Q: The target is a ParB-like nuclease domain-containing protein from Nitrobacteraceae.

Target sequence: MITVADIQKDLPDWPAGVIEPWLIEFANDPGMGWPPPEPYGNHRWGRLLGQRPISWWRDVTWTLEKTDCGIDGLTPKAKADVMDIRKEMEGGKPDPTTKRRWDNLFRYVLNDGSFPVSPVVMRRPEGLSPIDGTHRLAVLSGLRLLPEAAFAAKKLAKPSNEQDVWMGKHKDRELPCAP

Starting minibinder: RKRRSFRKYLRKIFVGEDNKEVVRSLLRVILRWFAYLASFPDDDEDDDDDEVMKEVMEEVDEFLEEIDEDEE

Modelled complex:
């Protein structure tokens, strides 16, 4: 099994909080493995890493930052992805495993007012771009639709748009291909 | 009263929106999220909290009915 420590051999300055939620599950998928093959060609790692080699990602610094995660501040692509997820959960028929994960995430954000795991994001000219965390952003956007009174009835606060994220910045201000 | 506060909230989120179909569609989404929120158990809630939730749900239903009546 591929561990955080295994990945940190190639990305030594990366926090576990970035590696764990984004890379570990993929690294342990059949046919994936770590390190990714380079050049990627049509390998799944290419899309997942925005067509940037591991050497490029080594030049990205990650900072845990309180950031406006409101849906209107996302890139148009990310907003569309959030809306697609919401539509599926609002009226679709997700499989039981997906629904269970969604319900658990919803319950956590409802009760804590924050994400159980900080999204991994980058700032693009057109808005905030999640690399990992689109479902978390979707839950937040749905909760934000409700009035304060709905949360007060449960003795809870309405979750804020201001949330901790892992913000990535490349040393030359370069960006990966959008997900 | 919660009813007045919730109507103020609805006016706020629909500011400048003249298309009744857009208002109705979004309000139904809000109602789905409200129902979803209400479905999660509240171990320590008392009867006052349940009454507040019922009042909010009634106001949403009334607002939807008003929109449907205007369409006719």
């Amino acid at each position: 099994m591929i561990t955080v420590a295994d990945i940190q051999k190639d990305l030594p300055d990366w926090p576990a909080g970035v590696i764990e939620p984004w890379l570990i599950e993929f690294a342990n998928d059949p046919g994936m493995g770590w390190p990714p093959p380079e050049p990627y060609g049509n390998h799944r790692w290419g899309r997942l890493l925005g067509q940037r080699p591991i050497s490029w990602w080594r030049d990205v610094t990650w900072t845990l930052e309180k950031t406006d995660c409101g849906i209107d501040g996302l890139t148009p692509k990310a907003k569309a992805d959030v809306m697609d997820i919401r539509k599926e959960m609002e009226g679709g028929k997700p499989d039981p495993t997906t629904k269970r994960r969604w319900d658990n995430l919803f319950r956590y954000v409802l009760n804590d007012g924050s994400f159980p795991v900080s999204p991994v994001v980058m700032r693009r000219p057109e808005g905030l771009s999640p690399i990992d965390g689109t479902h978390r952003l979707a839950v937040l956007s749905g909760l934000r639709l409700l009035p304060e009174a709905a949360f007060a009835a449960k003795k809870l606060a309405k979750p804020s748009n201001e949330q901790d994220v892992w913000m990535g910045k490349h040393k030359d201000r370069e960006l990966p291909c959008a997900p | 009263r919660k009813r007045r506060s919730f109507r103020k909230y609805l006016r706020k989120i629909f500011v400048g929106e003249d298309n009744k179909e857009v208002v109705r569609s979004l309000l139904r989404v809000i109602l789905r999220w409200f129902a979803y929120l209400a479905s999660f158990p509240d171990d320590d809630e008392d009867d006052d909290d349940d009454e507040v939730m019922k009042e909010v749900m009634e106001e949403v239903d009334e607002f939807l009915e008003e929109i449907d009546e205007d369409e006719e």

A: All structures and binding outcomes here are predictions, with no affinity measurements behind them.

Q: How does R32E + L37I + A38V fare? Binder R32 hydrogen-bonds to the target's E90 backbone, L37 lies against target F106, L110, L146, A150 and K154, and A38 grazes K154.

A: Predicted binding is much weaker, so the start remains the reference. No reliable pose emerges. Glutamate may repel E90, and β-branched isoleucine and valine may strain binder helix 2.

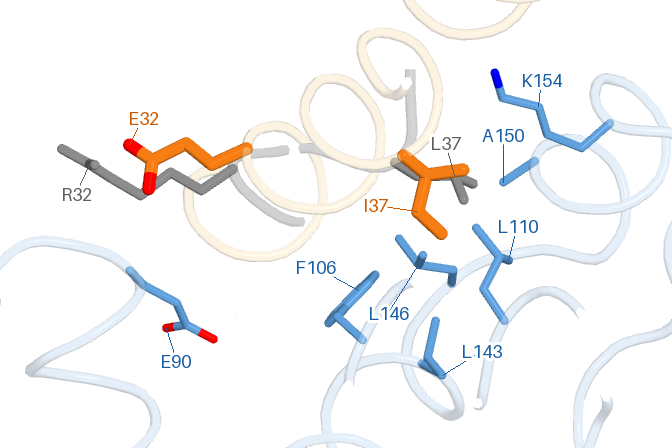
L37I and R32E near target E90, F106 and L146, with old side chains gray, new ones orange and target residues blue. Only one of the repeated predictions is pictured each time, with dashes for its possible hydrogen bonds; the text counts only contacts that most of the models share.

Q: And F6M + W33S + L37I? F6 touches target P147, while W33, along the helix from L37, contacts R86, E90, W102, F106, G142, L145 and L146.

A: It underperforms badly in silico. Its placement is uncertain, but serine probably leaves much of tryptophan's hydrophobic site empty.

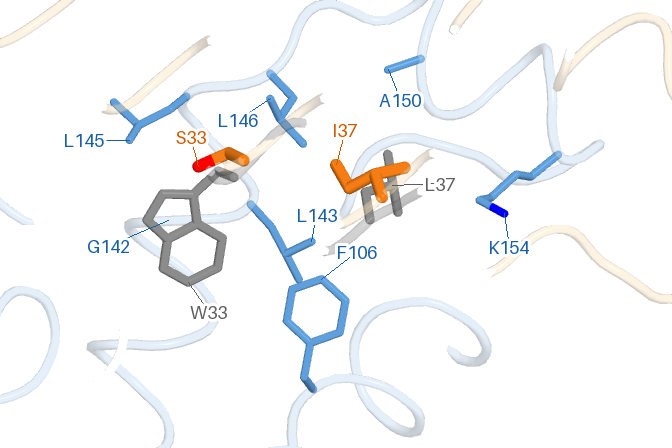
W33S and L37I overlaid on the reference pose, near target F106, G142 and L146.

Q: What about V29F + F40Y? V29 skims target R86, E90 and L145. F40, in a loop, meets D103, F106 and R107, and its backbone hydrogen-bonds to K154.

A: Predicted affinity falls sharply, with no dependable pose. Either enlarged side chain might crowd the interface.

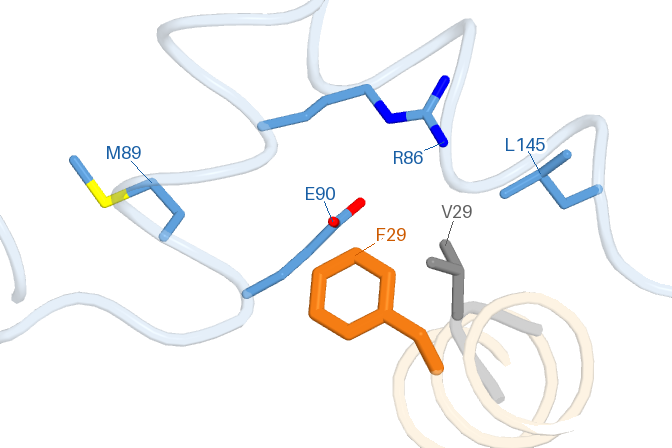
V29F overlaid on the reference pose, near target R86, E90 and L145.

Q: Y9H + V29M + E45Q? Besides changing V29, this replaces Y9, which hydrogen-bonds to the target's L145 backbone and touches L146 and P147, and E45, which has no lasting partner.

A: The combination is expected to hurt. Without a trustworthy pose, the cause stays open.

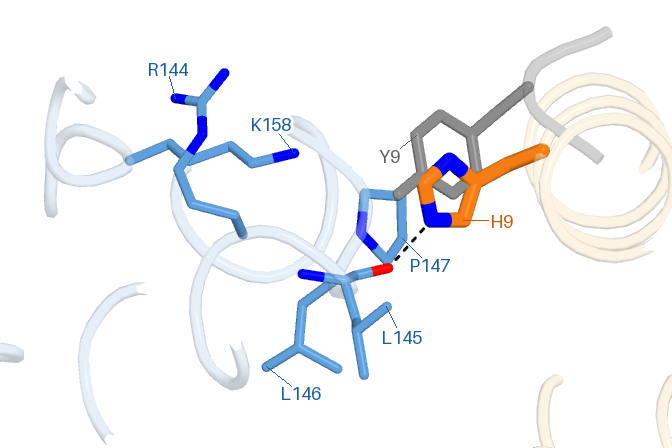
Y9H beside target L145, L146 and P147.

Q: Y9H + Y36A + F40I replaces Y9, F40 and also Y36, which hydrogen-bonds to target W102 and D103 and rests on F106. What happens?

A: Predicted binding is far weaker. The pose is unresolved, though shrinking both aromatics facing F106 may remove too much packing.

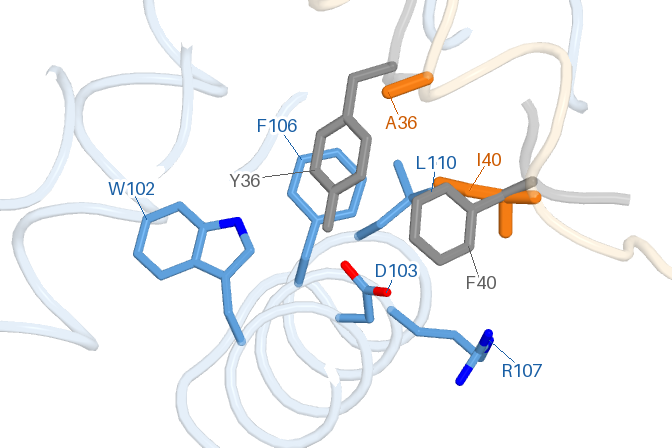
F40I and Y36A overlaid on the reference pose, near target W102, F106 and R107.

Q: And I30F + E45L? I30 brushes target L145 and L146, while E45 has no regular contact.

A: Modelled affinity drops steeply, again without a credible pose. A phenyl ring may not fit at 30, though the mutations are not separated.

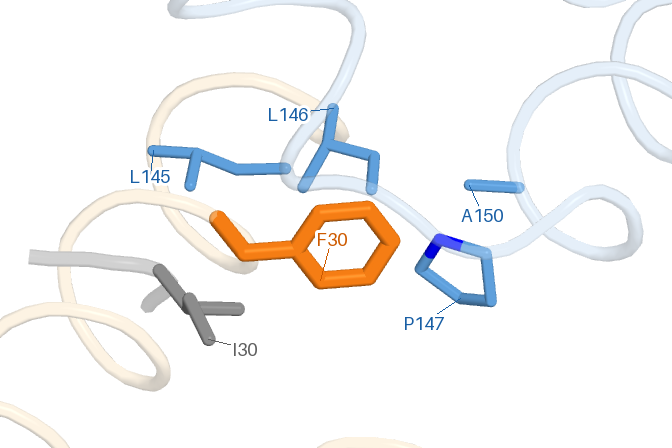
I30F overlaid on the reference pose, near target L145 and L146.

Q: What does E45Q + V56M do? Neither old residue, in the loop or in helix 3, steadily touches the target.

A: It outperforms in silico and becomes the reference. M56 reaches target A149 and A150, while Q45 finds no partner. Binder D49 gains a salt bridge to K155 and W33 reaches L143, though L37 loses F106. Methionine's length plausibly lets it cover the small alanines.

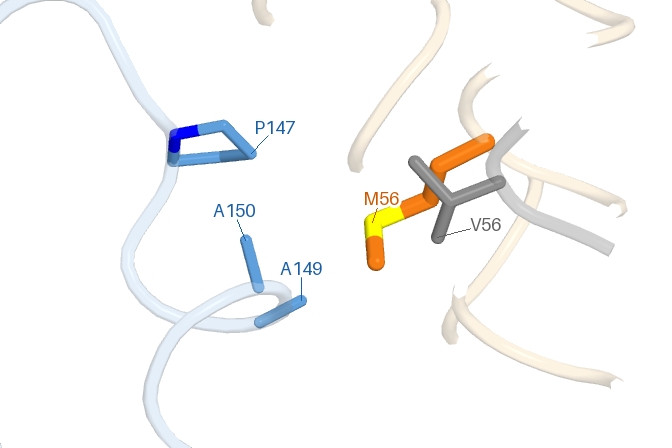
V56M beside target P147, A149 and A150.

Q: Y9H + F34L + E59V? Y9 holds the target's L145 backbone and P147, F34 touches L146, P147 and A150, and E59 has no steady contact.

A: Predicted affinity rises, making this the reference. H9 preserves tyrosine's contacts, L34 keeps only L146, and V59 stays unengaged. Binder L26 and I30 gain L145, and V29 gains K87, while W33 loses E90. Perhaps the smaller residues let helix 2 settle differently. Evidently H9 can be accommodated, despite its earlier showings.

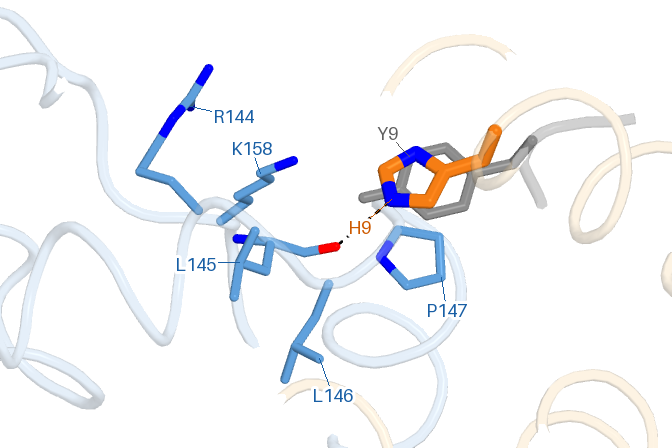
Y9H next to target L145 and P147.

Q: How about R28I + R32G + Q45M? R28 grazes target E90. R32 lies on M89 and E90 and hydrogen-bonds to the K87 and E90 backbones. Q45 now hydrogen-bonds to K154.

A: This is expected to hurt greatly. I28 and G32 make no lasting contact, and M45 only skims K154. Glycine likely costs both packing and helix stability.

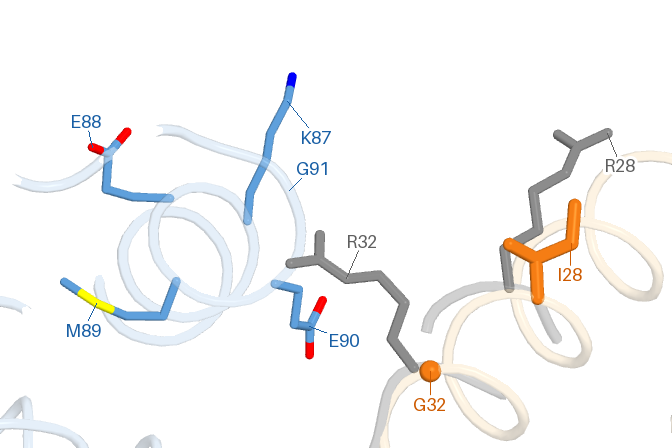
R32G and R28I near target K87, M89 and E90.

Q: And R32P + F40Y + D46E? Alongside R32, this changes F40, now on target F106, R107 and K154, and D46, which brushes K155.

A: Computed binding is much weaker, and no convincing pose forms. Proline probably disrupts helix 2, although F40Y also featured in an earlier large loss.

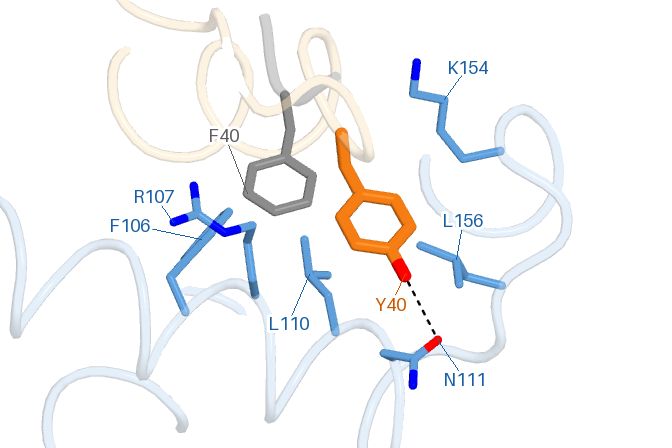
F40Y near target F106, R107 and K154.

Q: L26I + R32Q + Y36F? Apart from R32, this affects L26, on target L145, and Y36, which contacts M89, W102 and F106 and hydrogen-bonds to D103.

A: It underperforms in silico. I26 only grazes L145, and F36 retains just F106. Q32 still contacts M89 and E90, with backbone hydrogen bonds. Looser packing at 26 may contribute, but no single cause is established.

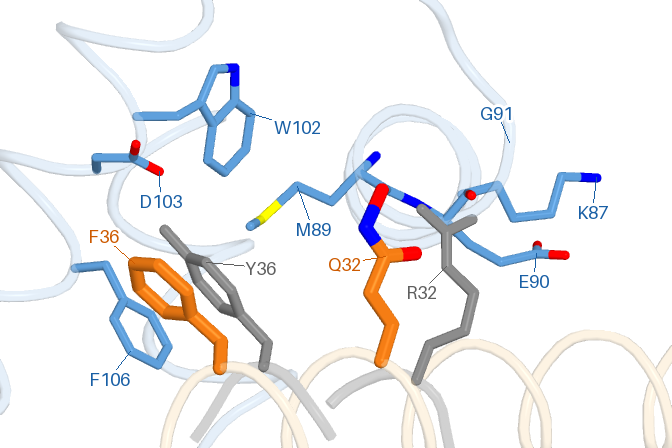
R32Q and Y36F near target M89, E90 and F106.

Q: What of L37I + A38Q + D44N? L37 sits among target L110, L146, A150, F151 and K154. The L37 and A38 backbones hydrogen-bond to K154, and D44's to K155.

A: Predicted affinity falls a long way. Those hydrogen bonds vanish, and I37 gains F106 but loses A150 and F151. Isoleucine's branching may suit this site poorly.

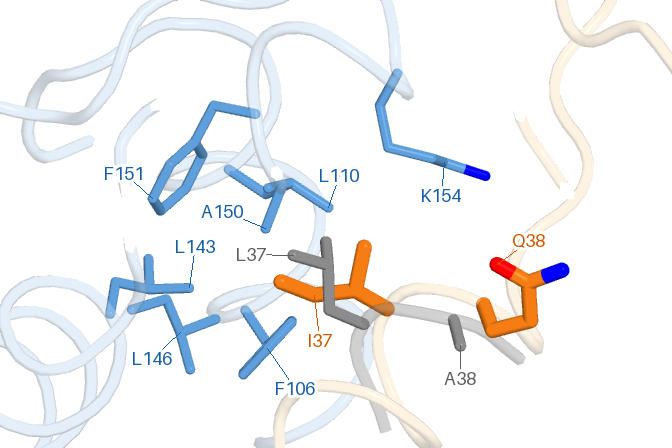
L37I and A38Q near target A150, F151 and K154.

Q: S25A + R28D + Q45N? S25 and R28 lightly touch target K87 and E90 respectively, and Q45 hydrogen-bonds to K154.

A: The mutant fares far worse in silico. None of the new residues holds a contact. Asparagine may be too short for K154, and aspartate may repel E90.

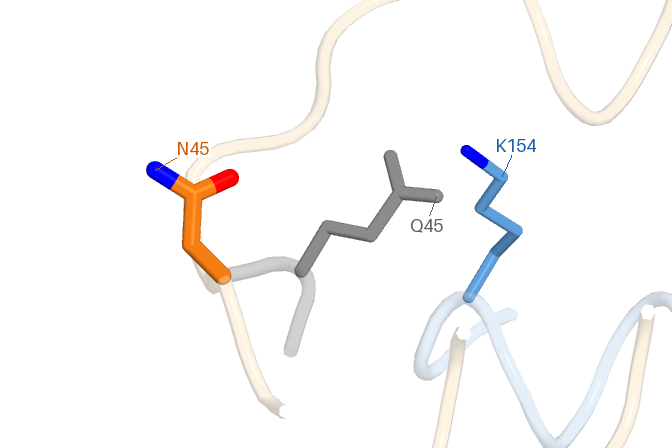
Q45N near target K154.

Q: And Y36A + L37I + M53L? Y36 and L37 occupy the target's W102-to-L110 face and the L146-to-K154 stretch beside it, and M53 touches A150.

A: Predicted binding is considerably weaker. A36 keeps only F106, and I37 loses A150 and the K154 hydrogen bond, although L53 adds A153 and K154. Every L37I mutant has dropped sharply, suggesting leucine's shape matters.

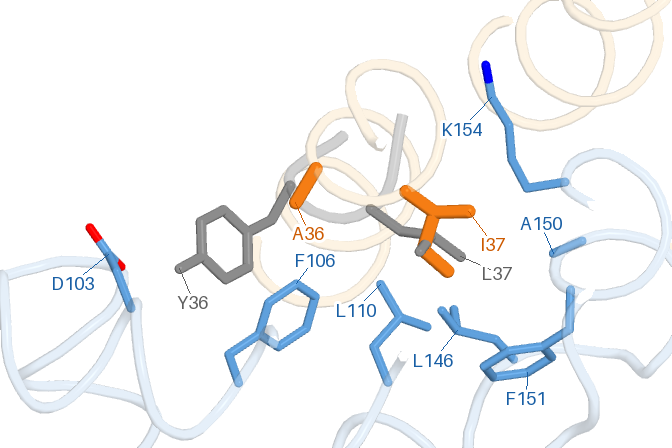
L37I and Y36A near target F106, L110 and A150.

Q: What about R32M + W33M + Y36A? R32 holds target K87, M89 and E90. W33 spans R86, M89, W102, F106, V139, G142, L143 and L146, and Y36 covers M89, W102, D103 and F106.

A: Predicted binding is stronger, and this becomes the reference. The old side chains' hydrogen bonds disappear. M32 stays on M89 and E90, M33 on F106, G142, L143 and L146, and A36 on F106. Binder F40 leaves F106 and gains N111 and L156. Flexible methionines may retain the key packing while letting the helix reseat. A36 also appeared in losing mutants, so its effect may depend on its neighbours.

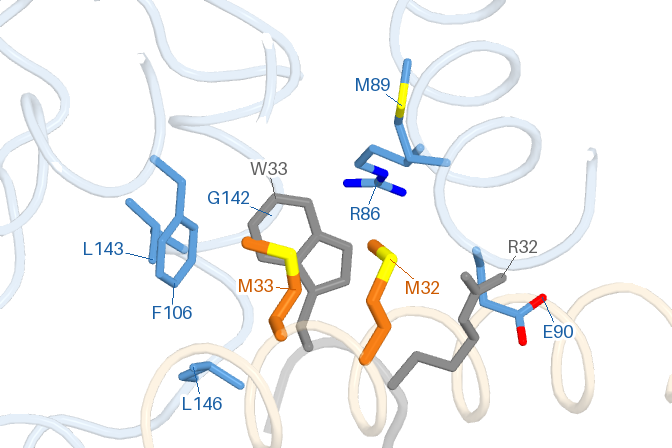
W33M and R32M near target M89, E90, F106 and L143.

Q: Which design is best overall?

A: That last mutant, with a confidently modelled interface and far stronger predicted binding than the start. It carries Y9H + R32M + W33M + F34L + Y36A + E45Q + V56M + E59V.

Final sequence: RKRRSFRKHLRKIFVGEDNKEVVRSLLRVILMMLAALASFPDDDQDDDDDEVMKEMMEVVDEFLEEIDEDEE

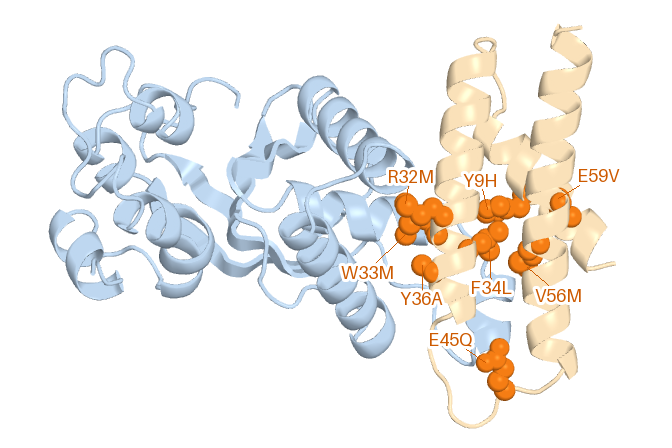
The final complex, with the target pale blue, the binder pale orange and mutated side chains as orange spheres.

Q: What does this target want from a binder?

A: The predictions favor hydrophobic packing along helix 2: methionines at 32 and 33, leucine at 37 against target L110, L146, A150 and F151, then phenylalanine at loop position 40. Binder L26 and I30 cover target L145, and M56 covers P147, A149 and A150. At the edges, binder H9, Q45 and D49 supply polar links to the L145 backbone, K154 and K155.

They disfavor isoleucine at 37, replacing F40, serine at 33, glycine or proline at 32, acids facing target E90, and extra bulk at 29 or 30. Since mutations always came in groups, each preference is an inference.